# Reading a nanobody interface with dynein light chain roadblock

The starting design is a nanobody (VHH) that lies against its target, dynein light chain roadblock from Euthyneura, by way of its CDR3 loop. All structures and binding effects described here come from computation, not experiment.

Target sequence: MSQQQVEEIMKRINSHKGVKALIIINKDGLLLKTNMEMNATTEQLIKNIHELSLAARRLIRDVDPHDDLMFLRTLSDKDEILISPDVNFTVIVIQEHSGDVSKVASDASWTS

Starting nanobody sequence: QVQLVESGGGLVQAGGSLRLSCAASESSSSLKTMGWFRQAPGPEREFVATIVLSDGTTYYRNSVKGRFTISRDNAKNTVYLQMNNMKPEDTAVYYCAADDWYVIYSPELFKYWGQGTQVTVSS

Backbone model:
């Protein structure tokens, strides 16, 4: 059953323009599946993303122990990293972002 | 479109050895990982060993480390599982699996599967 679920998720993700990479890890941060080249840089990236997701999850649960992290999005000048945790595994997508993302963040600045 | 054919299964006495082979059909230049899983009576396929085809990196279930060795012959599109010091607990149907991506442990994430070969270890 989860093989079909994984394939459906991959199909939806791969239909989006600009997707560079897909990574699936388990709840302990163990790599399960990826299309990235496996080298020391990729291994360190996966480790860092896992640590980030744990910290974000802890933040949400510290505010309310009955809540849970649904989704985490980080943006850099080049890319965005989308992190979608689940009970047994976490799906991570690296993609190009639209130029407008930086403008939207700037427009929502402290002036409100 | 990738077909996997296992061979080498059979009956062996406890403490004995068997070697399994899995040949991938046609050009399998897109395959990145191949491995072995097993299923004893019960619903789930159990990870045994996986090899990354580009560099030969191997992964093993802890209970088979030191007894089983996965290896490859990329010229023949074939992987092998050498099983030494076999135990009755190793009795299972052994399946070859492969994928176009890096997949190591989870049977549900592998795209291609063989039909399986029975391995029986008598006490």

Residues are numbered sequentially along each chain, without an antibody numbering scheme. The binder's CDR3 runs beside the target strand carrying Leu32, Lys33 and Thr34. Binder Asp99 forms a salt bridge with Lys33, Trp101 lies between that strand and target Met10, and Tyr102 makes a backbone hydrogen bond with Thr34. Further along the binder, Val103 rests against target Lys33, Tyr105 against Leu30, and Leu109 against Val6, Leu32 and Lys33. Binder Glu108 and Phe110 meet Gln3 in the target's first helix.

Each mutant is made from, and compared with, the current lead, which at first is the starting design.

## Tyr105Phe

What happens when Tyr105 in CDR3 loses its hydroxyl group? Computed binding goes down. Phenylalanine still leans on target Leu30, and binder Tyr102 even gains a hydrogen bond to target Glu37, so the contacts do not explain the decline. The starting design remains the lead.

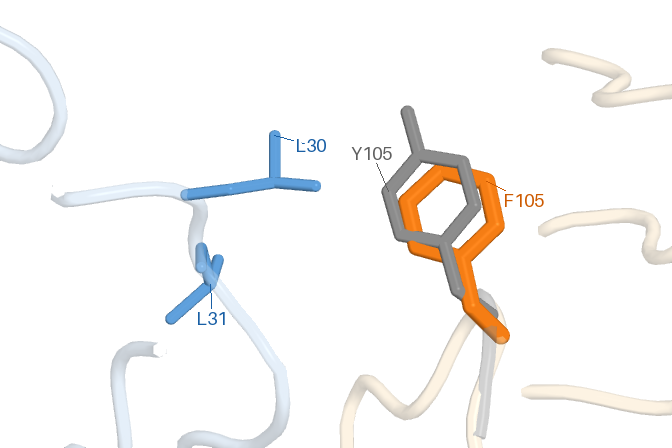
Tyr105Phe beside target Leu30 and Leu31, with the old side chain gray, the new one orange and target residues blue. Dashes in these pictures mark polar contacts in a single prediction; the text counts only contacts that most of the models share.

## Val103Ile

How does the design respond to one extra carbon at position 103 of CDR3? Val103Ile is a much poorer predicted binder. Valine sits against target Lys33, whereas the mutant cannot be placed reliably on the target. The larger side chain may be hard to accommodate in this version of the loop, and valine stays.

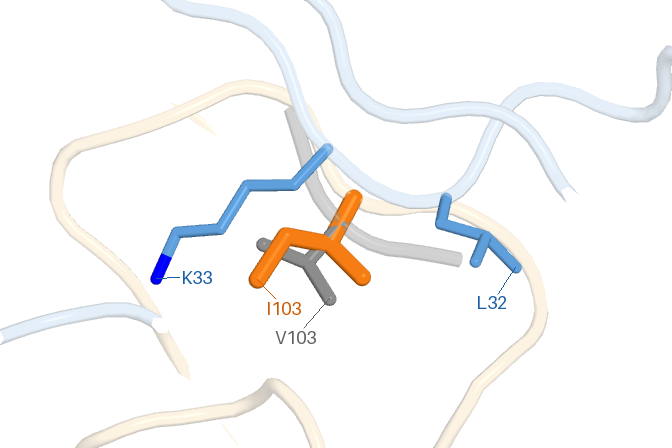
Val103Ile with target Leu32 and Lys33.

## Asp55Asn

What follows from turning Asp55 in CDR2 into its neutral amide? The modelled interface improves greatly. Aspartate had no lasting contact with the target, but asparagine hydrogen bonds to target Glu37 and the backbone of Met38. Binder Ser54 now also bonds to Glu37, and Tyr59 to target Glu43, although Leu109 loses its packing against Lys33.

Swapping a negative charge for a hydrogen bond donor probably lets CDR2 approach this acidic patch. The mutant becomes the current lead.

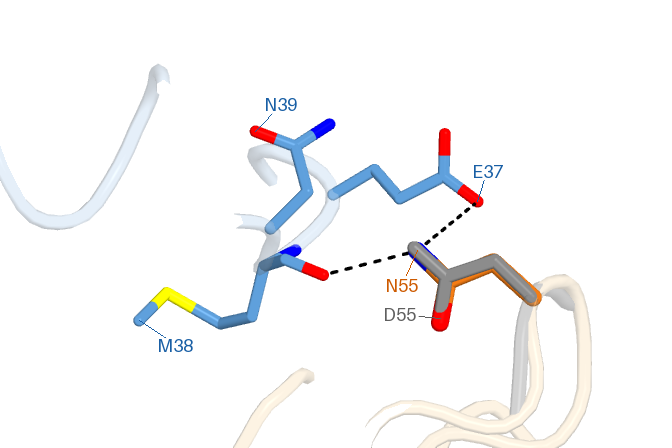
Asp55Asn with target Glu37, Met38 and Asn39, the old binder superimposed on the new pose.

## Lys111His

Does it matter if CDR3 carries histidine in place of Lys111? The mutation is predicted to be harmless, with no clear benefit either. Lysine forms a salt bridge with Glu7 in the target's first helix, while histidine only grazes that residue. The bridge seems to contribute little, as is common for charge pairs exposed to water. The lead keeps its lysine.

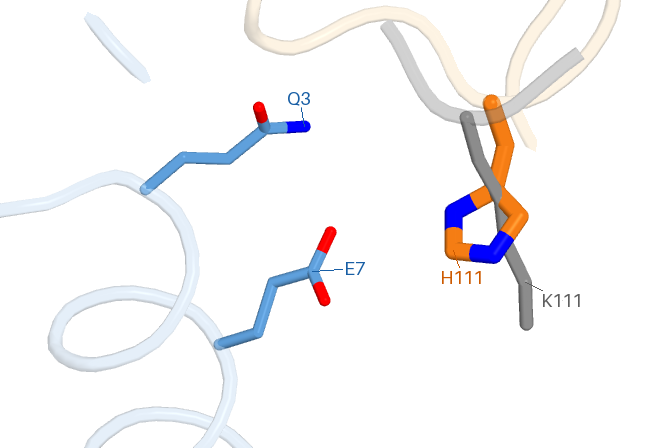
Lys111His near target Gln3 and Glu7.

## Tyr105Val

What does a small, branched side chain do at position 105? Tyr105Val is expected to be a much weaker binder. Tyrosine reaches target Leu30, but valine makes no persistent contact. Binder Asn55 also loses its hydrogen bond to target Glu37, though Leu109 regains its packing against Lys33.

Reach alone cannot explain the preference for tyrosine, since phenylalanine kept the Leu30 contact and also fell behind. The whole side chain may help shape the loop, and it is retained.

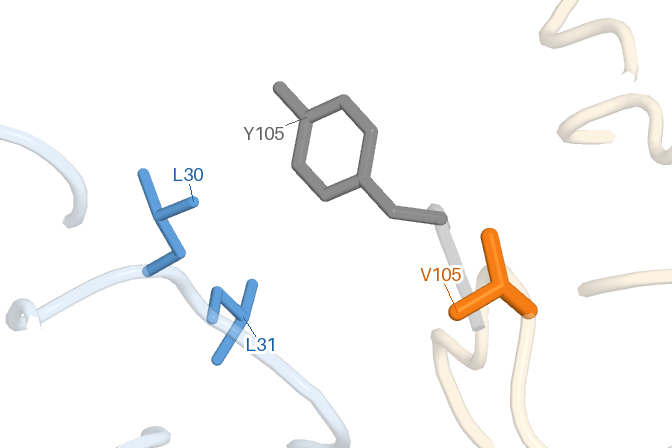
Tyr105Val beside target Leu30 and Leu31.

## Val103Pro

How does proline fare in place of Val103? Computed binding drops sharply. Where valine rested on target Lys33, the mutant has no dependable placement to inspect. Proline restricts the backbone and removes its amide hydrogen, which could disturb the neighbouring Tyr102 as it pairs with the target strand. The lead is unchanged.

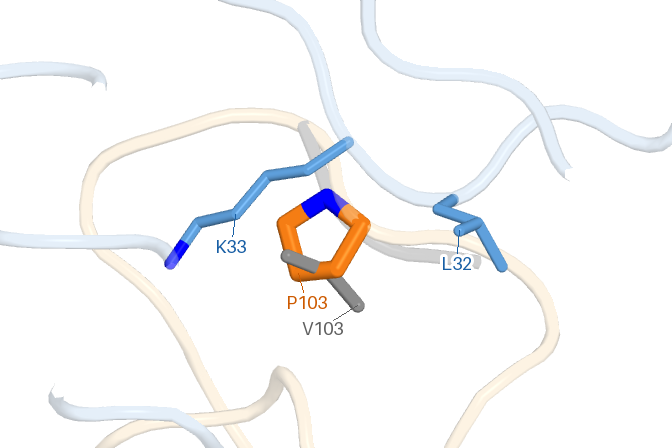
Val103Pro with target Leu32 and Lys33.

## Trp101Phe

What is the effect of a smaller aromatic ring at position 101 of CDR3? Trp101Phe is a better predicted binder. Tryptophan touches target Met10, Asn14, Leu22, Lys33, Thr34 and Asn35, and phenylalanine keeps all of these except Asn14 and Leu22.

A smaller side chain may settle more easily between the helix and the strand, so touching more residues need not mean fitting better. Phe101 joins Asn55 in the current lead.

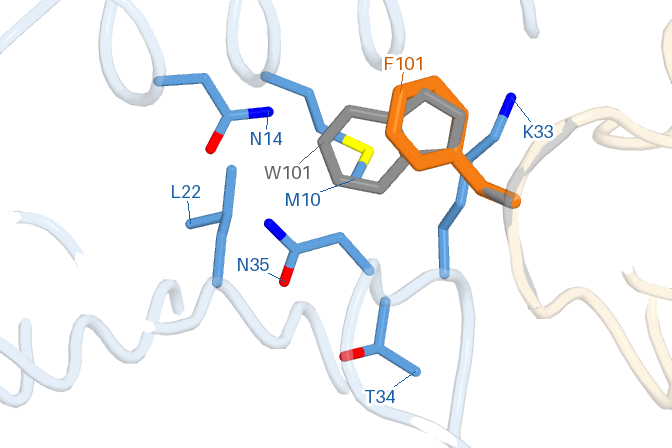
Trp101Phe among target Met10, Asn14, Leu22, Lys33, Thr34 and Asn35.

## Leu109Trp

What comes of enlarging Leu109 in CDR3 to tryptophan? Computed binding stays about level. Leucine covers target Val6 and Leu32, and tryptophan extends that coverage to Gln3, Lys33 and Phe89. Binder Glu108 also gains a backbone hydrogen bond with Gln3.

However, the backbone bond from position 109 to Lys33 disappears, binder Phe101 slips off target Thr34, and binder Lys111 comes near the similarly charged target Lys11. Gains and losses appear to cancel, and the lead keeps leucine.

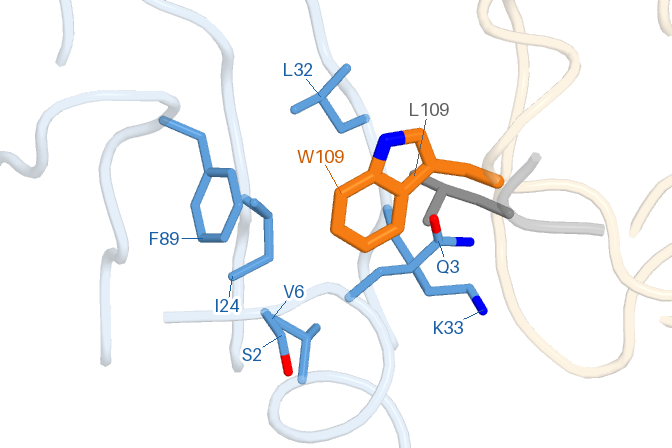
Leu109Trp with target Ser2, Gln3, Val6, Ile24, Leu32, Lys33 and Phe89.

## Tyr102Arg

How does arginine perform in place of Tyr102 in CDR3? The mutation is predicted to be very harmful. Tyrosine pairs its backbone with target Thr34 and lies along the stretch from Thr34 to Met38, while the arginine mutant yields no trustworthy complex. A flexible, charged chain probably cannot replace the flat ring, even with acidic Glu37 nearby. Tyrosine stays.

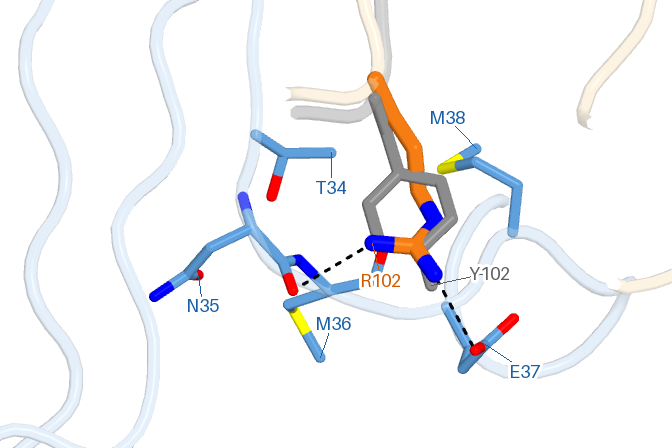
Tyr102Arg along target Thr34, Asn35, Met36, Glu37 and Met38.

## Val103Gly

What if position 103 has no side chain at all? Val103Gly is expected to bind far more weakly. Valine's contact with target Lys33 gives way to a complex whose arrangement is uncertain. Glycine offers nothing to pack and frees the backbone, either of which might unsettle the loop. The mutation is not carried forward.

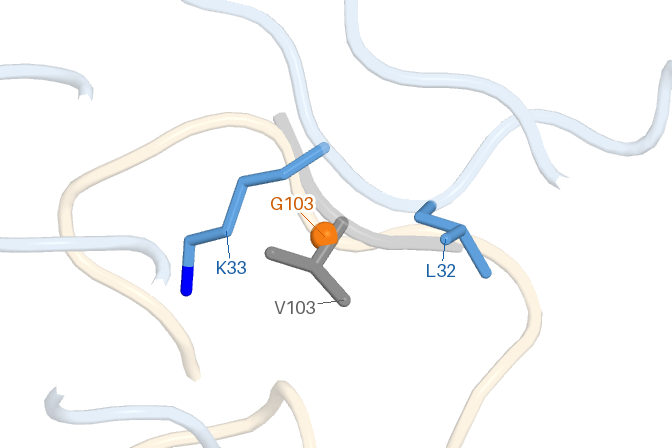
Val103Gly with target Leu32 and Lys33.

## Phe101Met + Ser106Phe + Leu109Trp + Lys111Asp

What do these four CDR3 mutations do together? The modelled interface improves. Met101 keeps phenylalanine's contacts with target Met10, Lys33, Thr34 and Asn35. Where Ser106 only brushed target Leu32, Phe106 lies on both Leu30 and Leu32, while binder Tyr105 leaves Leu30. Trp109 adds target Gln3, Glu7, Lys33 and Phe89 to leucine's contacts, this time keeping the backbone bond to Lys33, and binder Glu108 gains a backbone bond with Gln3.

Position 111 trades lysine's salt bridge with target Glu7 for aspartate's with Lys33, at the cost of a negative charge near Glu7. Broader hydrophobic coverage may contribute, but no single mutation can take the credit, and Leu109Trp alone made little difference. All four enter the current lead.

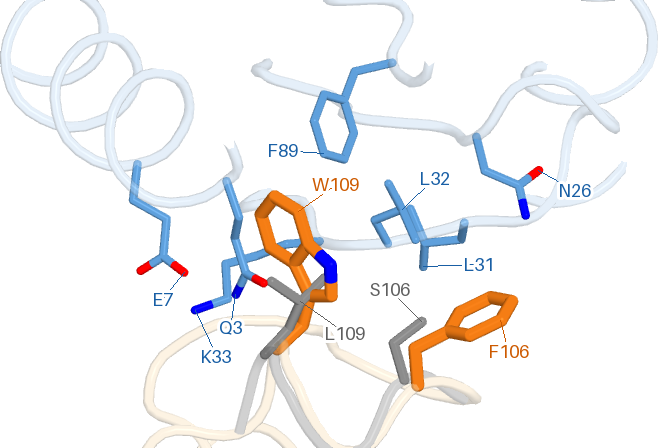
Leu109Trp and Ser106Phe with target Gln3, Glu7, Asn26, Leu31, Leu32, Lys33 and Phe89.

## Asn55His + Tyr59Val + Asp99Pro + Tyr105His

How does this set, spread over CDR2 and CDR3, fare? The modelled interface deteriorates severely, and the binder's position becomes too uncertain to assign new contacts. In the lead, Asn55 bonds to target Glu37 and Met38, Tyr59 bonds to Glu43, Asp99 pairs with Lys33, and Tyr105 just skims Leu31. Disturbing several polar anchors at once is a plausible cause, but the blame cannot be divided. None of these mutations is kept.

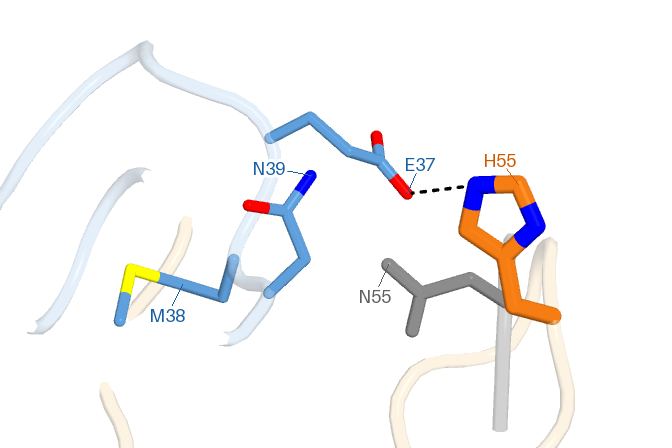
Asn55His with target Glu37, Met38 and Asn39.

## Val103Ile in the current lead

What does Val103Ile do now that the surrounding loop has changed? Predicted binding is essentially unchanged. Isoleucine rests against target Lys33 as valine does, although binder Asn55 loses its bond to Glu37, and both the Asp99 salt bridge and the Trp109 backbone bond to Lys33 disappear.

The contacts do not show why those losses cost so little. The same mutation was very damaging in the starting design, so tolerance here depends on the rest of the binder. The lead keeps valine.

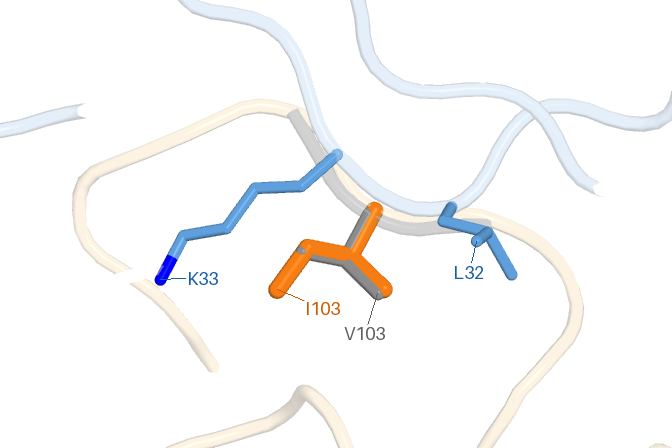
Val103Ile in the current lead, with target Leu32 and Lys33.

## Tyr59Leu

What happens when leucine replaces Tyr59 in CDR2? The mutant is a poorer predicted binder. Tyrosine both lies against target Glu43 and hydrogen bonds to it, whereas leucine makes only glancing contact. Leucine is shorter and has no donor group, which likely accounts for the decline. Tyr59 remains.

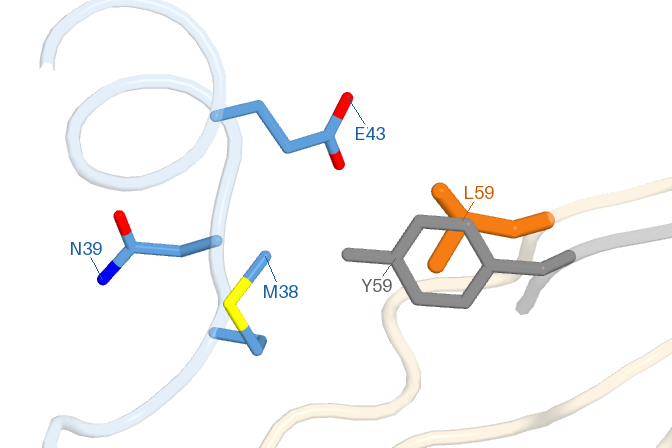
Tyr59Leu near target Met38, Asn39 and Glu43.

## Tyr102Phe

What is the result of removing the hydroxyl from Tyr102? Computed binding hardly moves. Phenylalanine preserves the backbone bond with target Thr34 and the packing from Thr34 through Met38. Set beside the arginine mutant, this suggests that the ring matters and the hydroxyl is dispensable. With no clear gain, the lead retains tyrosine.

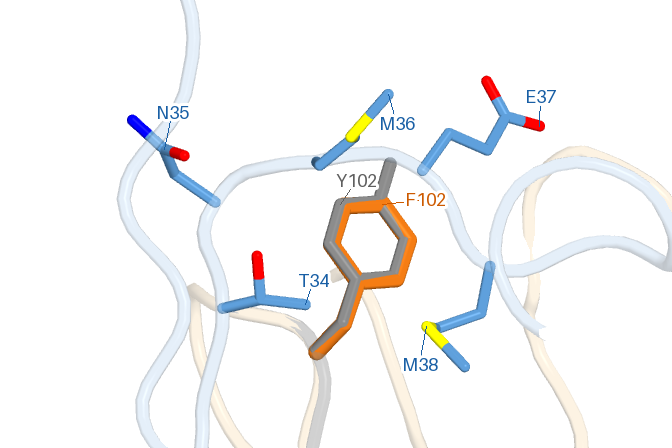
Tyr102Phe along target Thr34, Asn35, Met36, Glu37 and Met38.

## Val103Glu

How does an acidic side chain do at position 103? Val103Glu is predicted to be harmful. Like valine, glutamate lies against target Lys33, but it forms no salt bridge. Binder Asp111 loses its own bridge to Lys33, and Asn55 its bond to target Glu37. With Asp99 and Asp111 already around that lysine, another negative charge may be unwelcome. The lead stays as it is.

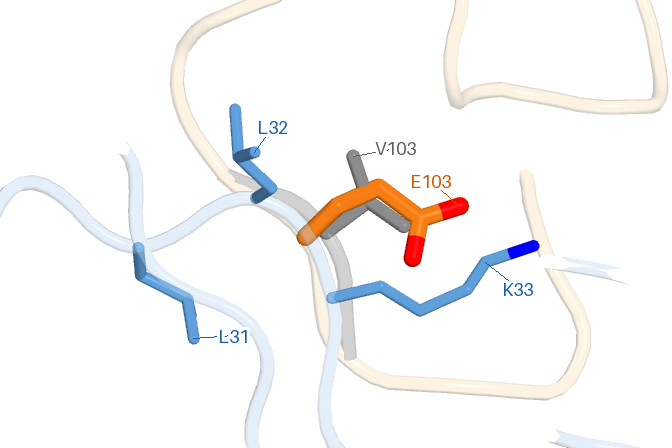
Val103Glu with target Leu31, Leu32 and Lys33.

## Tyr59Asn

What does a small polar residue do in place of Tyr59? The mutant is expected to be a weaker binder. Asparagine can donate hydrogen bonds, yet it scarcely reaches target Glu43 and reproduces neither tyrosine's bond nor its packing. Together with the leucine mutant, this suggests that the donor needs a long side chain to deliver it. Tyrosine is kept.

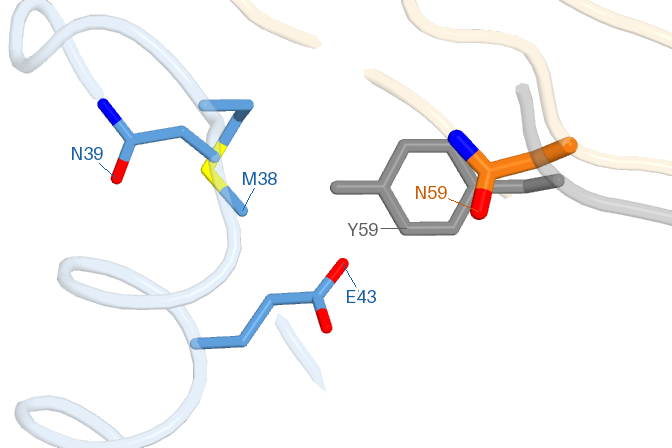
Tyr59Asn near target Met38, Asn39 and Glu43.

## Tyr59Glu

How does glutamate compare with Tyr59? Computed binding goes down steeply. The hydrogen bond and packing with target Glu43 are replaced by two negative charges close together. Repulsion on top of lost contact probably explains why this costs more than leucine or asparagine did. The lead is unaffected.

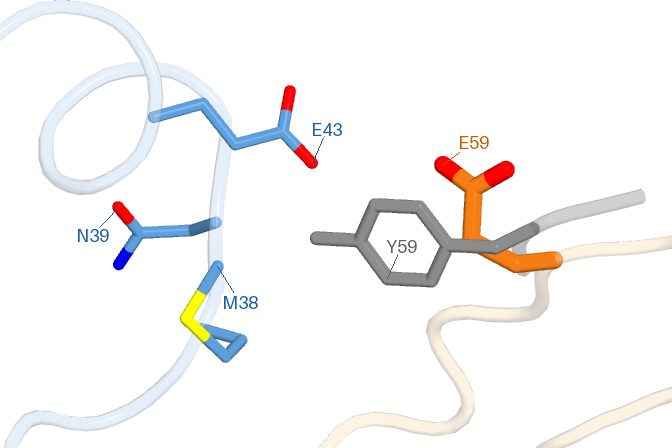
Tyr59Glu near target Met38, Asn39 and Glu43.

## Ser54Lys + Met101His + Val103Ser + Trp109His

What results from these four polar replacements in CDR2 and CDR3? The mutant is a far poorer predicted binder. Lys54 turns serine's hydrogen bond with target Glu37 into a salt bridge, but His101 loses methionine's contact with Thr34, and Ser103 only brushes Leu32 and Lys33. His109 keeps Val6, Leu32 and the backbone bond to Lys33 and bonds to the backbone of target Met1, while giving up tryptophan's packing on Gln3, Glu7, Lys33 and Phe89.

Elsewhere, binder Phe106 gains target Leu31, and Asp111 bonds to Gln3 as Glu108 lets go of it. The new polar contacts seem not to repay the lost hydrophobic packing, though the individual effects cannot be separated. The set is not adopted.

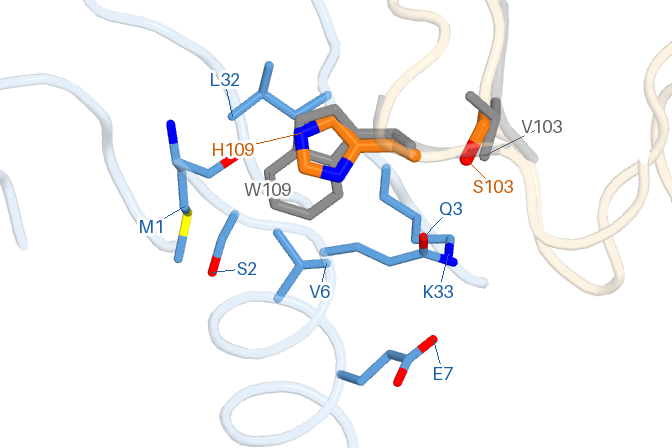
Trp109His and Val103Ser with target Met1, Ser2, Gln3, Val6, Glu7, Leu32 and Lys33.

## The final design

The best design overall differs from the start by Asp55Asn + Trp101Met + Ser106Phe + Leu109Trp + Lys111Asp. It is expected to be a much stronger binder, and its interface is predicted with confidence.

Final nanobody sequence: QVQLVESGGGLVQAGGSLRLSCAASESSSSLKTMGWFRQAPGPEREFVATIVLSNGTTYYRNSVKGRFTISRDNAKNTVYLQMNNMKPEDTAVYYCAADDMYVIYFPEWFDYWGQGTQVTVSS

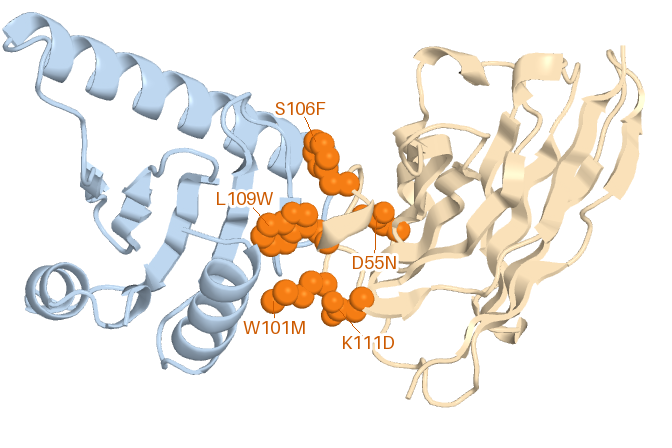
The whole final complex, with the target pale blue, the binder pale orange and the side chains that differ from the start as orange spheres.

## What this target wants from a binder

Along the target's Leu32 to Met38 stretch, the predictions favor an aromatic ring at binder position 102, either tyrosine or phenylalanine, with its backbone bonded to Thr34. Position 101 suits a hydrophobic residue smaller than tryptophan, facing target Met10. Valine is the safest choice at 103, with isoleucine tolerated only in the later design. Tyrosine is preferred at 105, for reasons the contacts leave unclear.

The best modelled interface also covers target Val6, Leu30, Leu32 and Phe89 with binder Phe106 and Trp109, and pairs target Lys33 with Asp99 and Asp111. Support for the changes at 106, 109 and 111 comes only from their combination with Met101.

Opposite the target's acidic Glu37 and Glu43, the predictions favor neutral hydrogen bond donors: Ser54, Asn55 and the long-reaching Tyr59. They argue against negative charge at 55 or 59, shorter side chains at 59, arginine at 102, and glycine, proline or glutamate at 103.